The target is an ester cyclase from Bacillaceae.

Target sequence: MSYKEIVQRFHDEVLNERKYENTSEFVSPQFVFCSNNSPASEGMESFRKYMSVFQDGFPDLTFETLHMAEEGDVVYLYWKGSGNNTASLMGMPPTNKYVEIQGISLFELDQGKIKMNRVVFNTVDMFQQLGVNPPQL

Starting nanobody (VHH), numbered sequentially along the chain: EVQLVESGGGLVQAGGSLRLSCAASGSISSRLQMRWYRQAPGKQRELVASISRGGRTNYVDSVKGRFTISRDNAENTLYLQMNSLKPEDTAVYYCWDSEGTRLTRGYWGQGTQVTVSS

Predicted structure:
């Protein structure tokens, strides 16, 4: 199974279908995760907590693959995520708004397992679609 | 490329039932997500229900227990069974399809009017 196929199945089965019980098939025990410029978090438990913020607030959240490229042990995934904010998000009441964003994820694999995932996406765009002001710095 | 055609709308008395259909021009078996939305006059288009390729469903609270989303991959059709209809369910209902190809956008149908009289 190619590294692109492993990444595609991870997205489809774990993220889109919520089959987190299958995580060990795809992910290394030494897995680390990083979102935008945040410090890396260790383990699938940290990743699951990160994803639950979005999957809880957008129960129908779905990631569609737009393009994927593989170079050596690295897979780049250009994706579109869409969902409806029909449940509480970060403690806020649902807005009931449709959100559609694009992002790029970098995956580094070792011996057929994902050992690192970095996700970059436009959070300002997400807040604007929700009708909530983005944080000021 | 994919076309979606909604049907099954109409005028119904409160407490009645309707079954909406959304016929797709192509295969839906690979579609990652399909959804029904509705838009009442003067309001934003809002999600009603969704169904994933694996059959995982979600409903907004206002329709839980009354509406059922389903998909028939052999007939390339999405359904919304609407029971115990209320006047506040009056809206144009739209089908949405994620289309599971690499470079696609989701597709919208043209909508079907549901009017629930008291």
């Amino acid at each position: 199974m190619s590294y692109k196929e492993i990444v595609q199945r991870f997205h489809d089965e774990v993220l889109n279908e919520r089959k987190y019980e299958n995580t060990s098939e795809f992910v290394s025990p030494q897995f680390v995760f990083c979102s935008n410029n945040s410090p890396a978090s260790e383990g699938m438990e940290s990743f699951r907590k990160y994803m639950s913020v979005f999957q809880d607030g957008f129960p129908d959240l779905t990631f569609e693959t737009l393009h994927m490229a593989e170079e050596g042990d690295v897979v780049y995934l250009y994706w579109k995520g869409s969902g409806n904010n029909t449940a509480s998000l970060m403690g806020m009441p649902p807005t009931n708004k449709y959100v559609e964003i694009q992002g790029i994820s970098l995956f580094e694999l070792d011996q057929g397992k994902i050992k690192m995932n970095r996700v970059v996406f436009n959070t300002v765009d997400m807040f604007q679609q929700l009708g909530v002001n983005p944080p000021q710095l | 490329e994919v076309q979606l055609v909604e049907s099954g709308g109409g005028l119904v008395q409160a407490g009645g039932s309707l079954r909406l259909s959304c016929a797709a021009s192509g295969s839906i078996s690979s579609r990652l997500q399909m959804r029904w939305y509705r838009q009442a006059p003067g309001k934003q288009r809002e999600l009603v229900a969704s169904i994933s390729r694996g059959g995982r469903t979600n409903y907004v609270d206002s329709v839980k227990g009354r509406f059922t989303i389903s998909r028939d991959n052999a007939e390339n059709t999405l359904y919304l069974q609407m029971n115990s209809l209320k006047p506040e369910d009056t809206a144009v209902y739209y089908c949405w399809d994620s289309e599971g190809t690499r470079l696609t956008r989701g597709y919208w149908g043209q909508g079907t009017q549901v009017t629930v009289s008291s």

All structures and outcomes here are computed predictions, and none has been tested experimentally.

## Candidate 1: R102L

The binder receives R102L, in CDR3, and the predicted outcome is a decline in binding. R102 only grazes target L66 and H67. With leucine, the complex cannot be modelled reliably, and those slight contacts do not explain why.

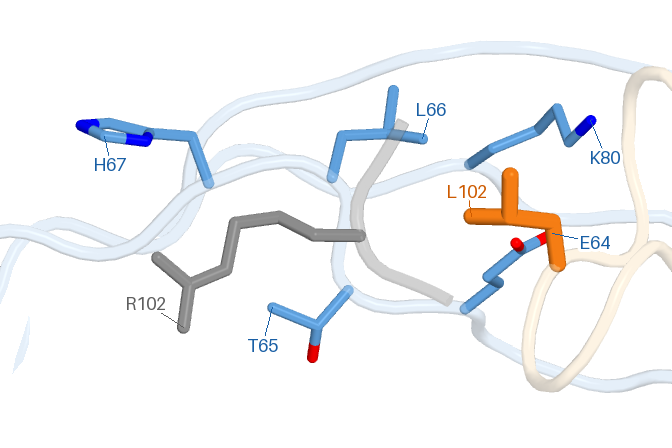
R102L overlaid on the earlier pose near target L66 and H67, with the old side chain gray, the new one orange and target residues blue. Dashes in these pictures mark polar contacts in a single prediction; the discussion ignores those that don't recur across predictions.

## Candidate 2: L32R and R56I

For the variant with L32R in CDR1 and R56I in CDR2, predicted affinity declines. L32 rests against target T62 and E64, while R56 hydrogen-bonds to the backbone of target N16 and P59. The variant has no dependable placement, and either substitution could be responsible.

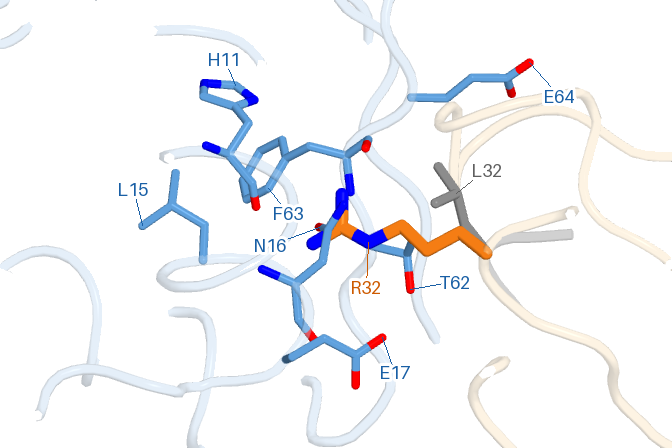
L32R overlaid on the earlier pose near target T62, F63 and E64.

## Candidate 3: R56G and S98N

If you make R56G together with S98N in CDR3, predicted binding goes down. Glycine has no side chain to replace the hydrogen bonds of R56, while S98 only brushes target E64. The binding mode becomes uncertain, and the two effects cannot be separated.

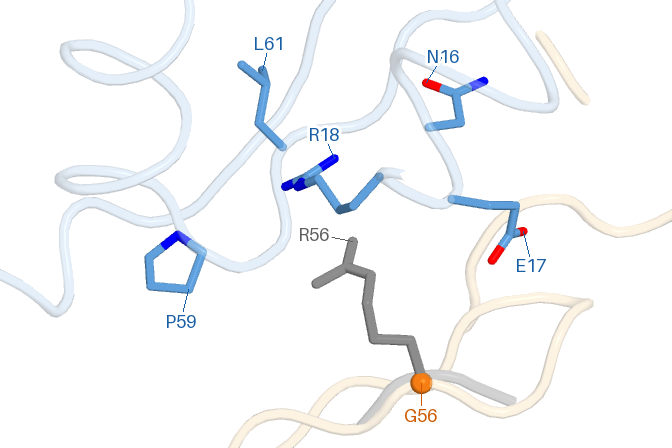
R56G overlaid on the earlier pose near target N16, R18 and P59.

## Candidate 4: R56I

R56I is made alone, and the predicted outcome is weaker binding, again without a reliable placement. Isoleucine removes a positive charge lying against target R18, but its side chain cannot donate hydrogen bonds to the target backbone. Those bonds probably outweigh the repulsion, which fits every replacement of R56 so far.

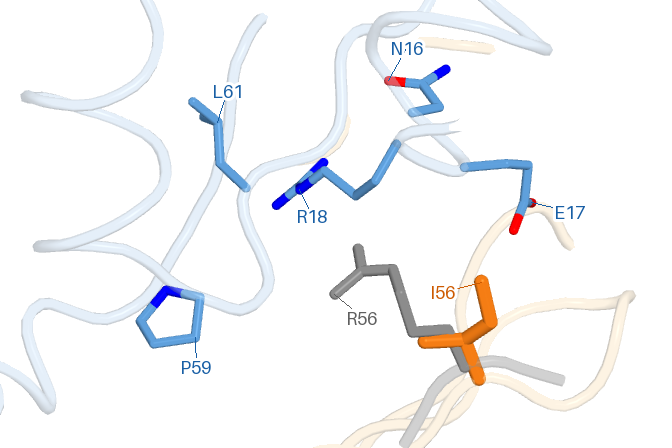
R56I overlaid on the earlier pose near target N16, R18 and P59.

## Candidate 5: E99S

For the E99S variant, in CDR3, predicted affinity improves greatly. Both glutamate and serine make only marginal contact with target E64, so no new contact explains the gain. Removing a negative charge near an acidic residue may relieve repulsion. E99S is carried forward.

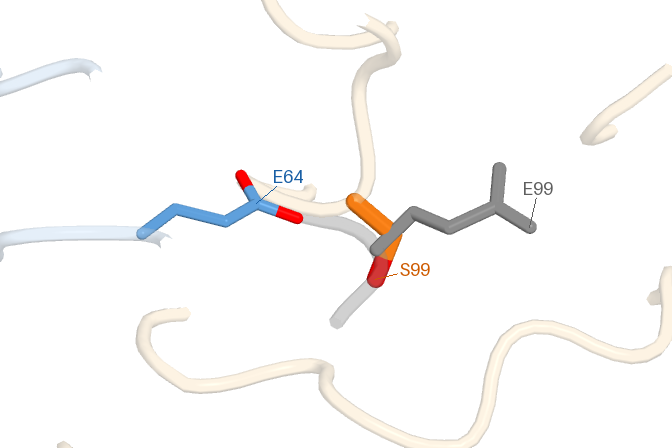
E99S beside target E64.

## Candidate 6: Q33M

If you make Q33M in CDR1, predicted binding stays about the same. Q33 hydrogen-bonds to target T62 and the backbone of target D60. Methionine sits against both residues without those bonds, suggesting that close packing can substitute for them. The best design so far keeps Q33.

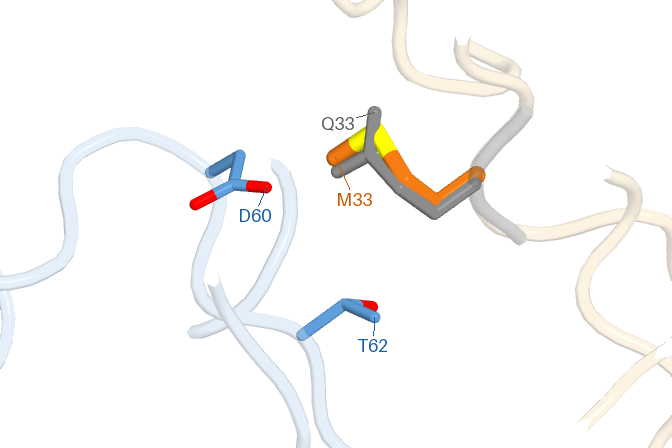
Q33M beside target D60 and T62.

## Candidate 7: S50D

The substitution S50D is made in CDR2, and the predicted outcome is a decline. Serine lies at the edge of target D60, whereas aspartate presses a like charge against it. Binder Q33 also loses its bond to the D60 backbone. Repulsion between the acids is the likely cause.

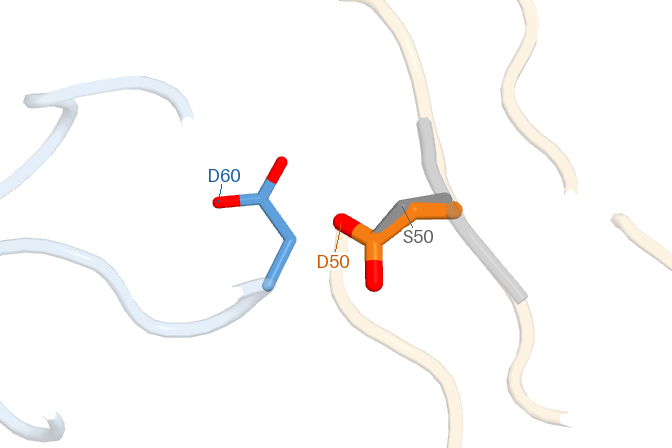
S50D beside target D60.

## Candidate 8: N58A

For the N58A variant, in CDR2, predicted affinity falls sharply. Asparagine both lies against target P59 and hydrogen-bonds to its backbone. Alanine keeps only the packing, so the bond appears important in this version of the binder.

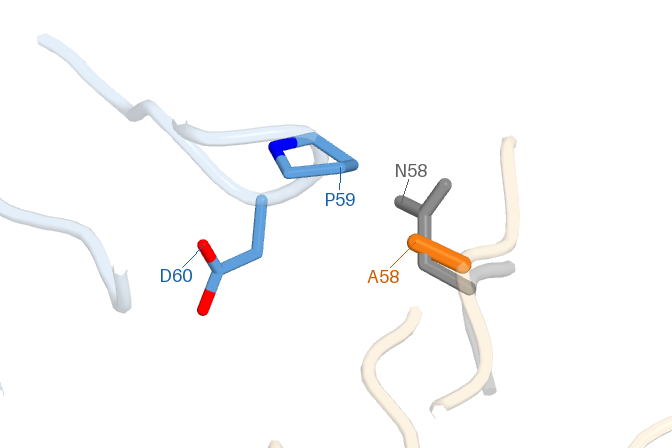
N58A beside target P59 and D60.

## Candidate 9: R35P

If you make R35P in CDR1, predicted binding goes down steeply. R35 forms a salt bridge with target D60 and hydrogen-bonds to target S82 and to the backbone of both. Proline can do none of this and may also distort the binder's own strand. No convincing complex emerges.

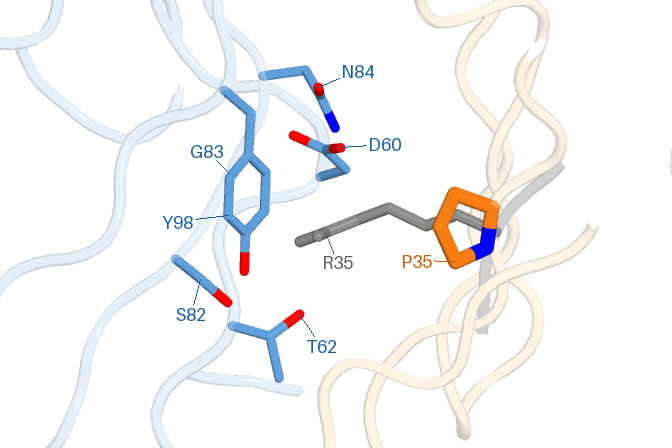
R35P overlaid on the earlier pose near target D60, S82 and N84.

## Candidate 10: T101N

The binder receives T101N, in CDR3, and the predicted outcome is essentially no change. Threonine skims target L66 and K80, while asparagine bonds to K80 through its own backbone. An added hydrogen bond does not necessarily bring a gain, and T101 stays.

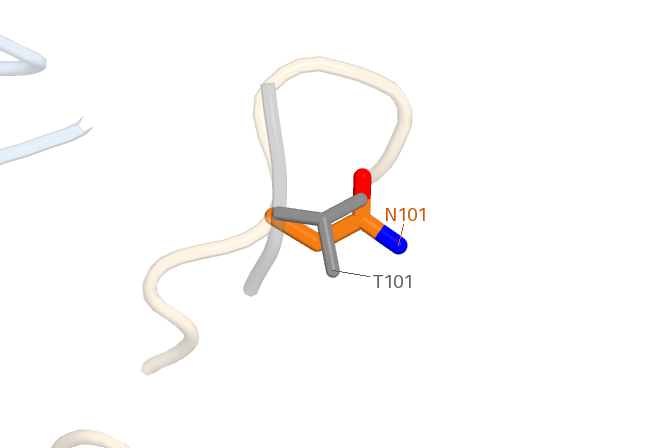
T101N, with no target residue close enough to be drawn.

## Candidate 11: N58G

For the N58G variant, predicted affinity declines greatly, and the binder's placement becomes uncertain. Glycine gives up the side-chain bond to target P59, along with the methyl group that alanine could still rest there. Added backbone flexibility may also contribute.

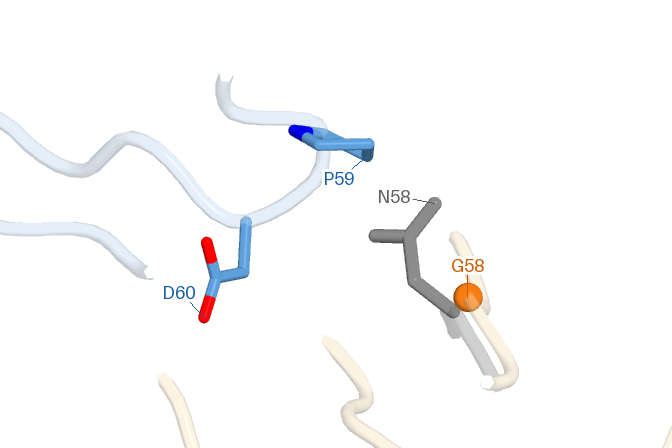
N58G beside target P59 and D60.

## Candidate 12: S30A and G100D

If you make S30A in CDR1 and G100D in CDR3, predicted binding goes down. Both original residues lightly touch target E64, and neither replacement holds a lasting contact. A new acid near E64 could be unfavorable, but this pair does not isolate that effect.

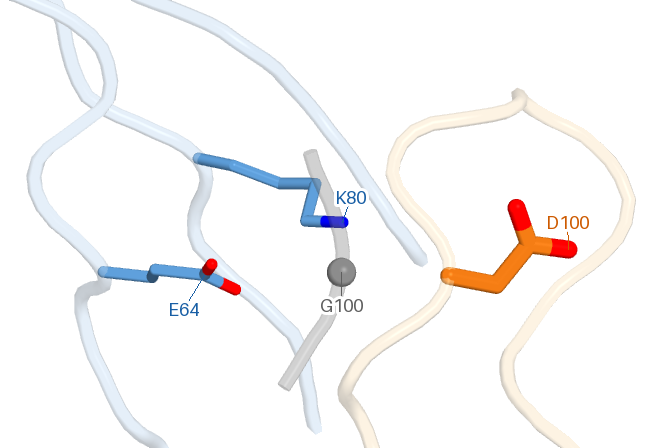
G100D beside target E64 and K80.

## Candidate 13: S52N and R105Y

The binder receives S52N in CDR2 and R105Y in CDR3, and the predicted outcome is a large decline. S52 hydrogen-bonds to target E17, and R105 forms a salt bridge with target E100. Asparagine may fit poorly in serine's space, and tyrosine lacks the positive charge. With no reliable model of the variant, the cause remains open.

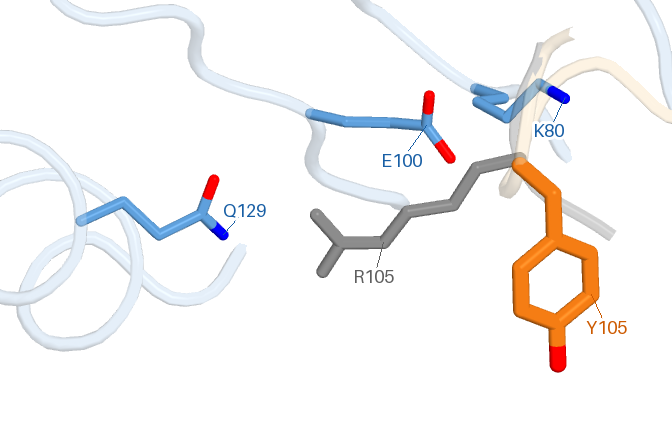
R105Y overlaid on the earlier pose near target K80, E100 and Q129.

## Candidate 14: L32I and R105I

For the variant with L32I and R105I, predicted affinity drops markedly. Isoleucine at 32 keeps contact with target T62 but trades E64 for N16. At 105, it has no persistent target contact. Both candidates that remove the salt bridge to target E100 fare badly, which suggests that it matters, although each carries another substitution.

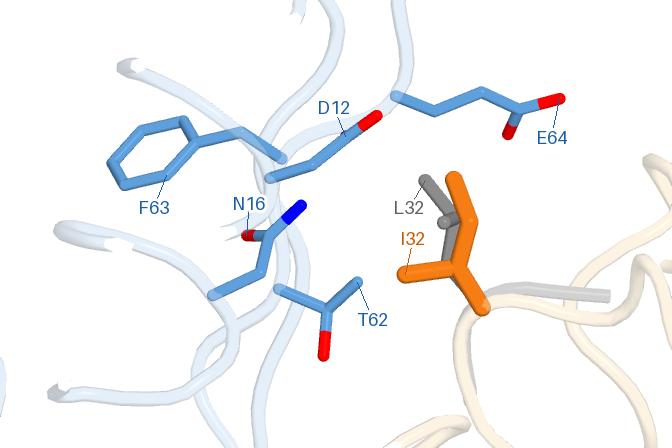
L32I beside target N16, T62 and E64.

## Candidate 15: L32T

If you make L32T, predicted binding goes up. Leucine merely rests on target T62 and E64. Threonine hydrogen-bonds to both and to the backbone of target F63, and its own backbone also bonds to E64. Binder S98 gains contact with target E64 and a backbone bond to K80, while binder Q33 loses its bond to T62.

A small hydroxyl-bearing residue seems to suit this polar strand, offering bonds that leucine and isoleucine cannot, without arginine's bulk. L32T joins E99S in the best design so far.

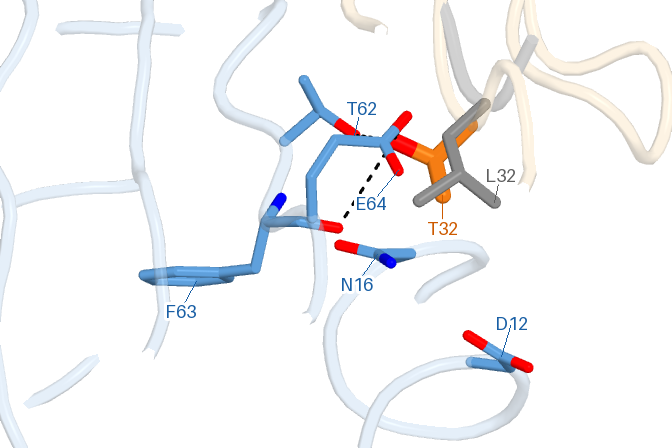
L32T beside target T62, F63 and E64.

## Candidate 16: N58A and W96N

The binder receives N58A with W96N in CDR3, and the predicted outcome is an improvement. A58 again touches target P59 without the hydrogen bond. W96 lies against target S82 and Y98, whereas N96 makes no sustained contact. Binder L47 gains contact with target T86, and T32 loses its packing against E64 and the backbone-mediated bonds to F63 and E64.

These contacts do not readily explain the gain. Removing the bulky tryptophan may let the binder settle differently, but W96N is never tested alone, and L32T is now present too. The earlier cost of N58A evidently depends on context. Both substitutions are kept.

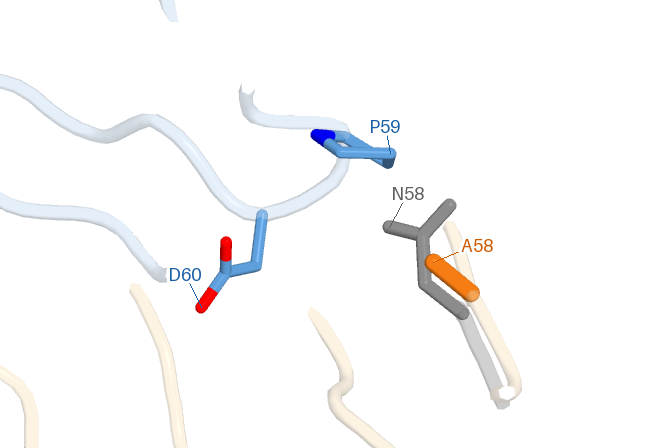
N58A beside target P59 and D60.

## The resulting design

The best design overall carries L32T, N58A, W96N and E99S. Its interface is modelled with confidence, and its predicted binding is far better than that of the starting nanobody.

Final sequence: EVQLVESGGGLVQAGGSLRLSCAASGSISSRTQMRWYRQAPGKQRELVASISRGGRTAYVDSVKGRFTISRDNAENTLYLQMNSLKPEDTAVYYCNDSSGTRLTRGYWGQGTQVTVSS

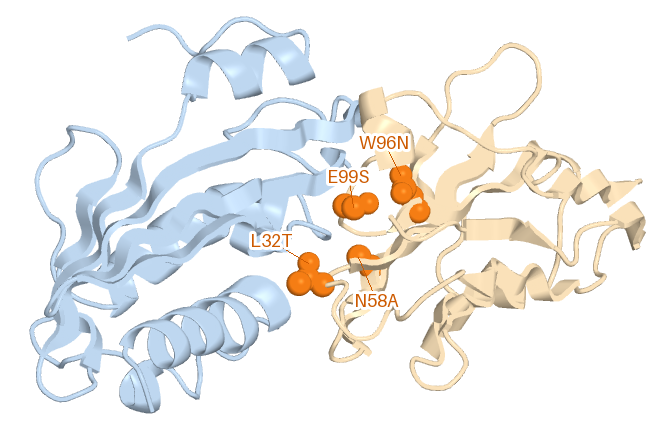
The whole final complex, with the target pale blue, the binder pale orange and side chains that differ from the start as orange spheres.

## What the predictions favor

The predictions favor positive or neutral polar partners for this target's acidic residues. Binder R35 pairs with target D60 and bonds to S82, while R56 reaches the backbone of target N16 and P59. Replacing either arginine weakens predicted binding. Binder R53 pairs with target D12, and S52 and the neighboring CDR2 backbone bond to target E17. Binder Y37, L47 and V60 cover target N84 and T86, though these framework positions are untested.

Near target T62 and E64, small hydroxyl-bearing side chains are favored at binder positions 32 and 99, and binder S98 bonds to E64. Position 33 accepts glutamine or methionine. Position 58 favors asparagine, with alanine succeeding only alongside L32T and W96N. Arginine is the safer choice at 102 and 105, although neither is among the final design's main contacts.

The predictions argue against acidic side chains near target D60 and probably E64, against proline at binder position 35, and against glycine at 58.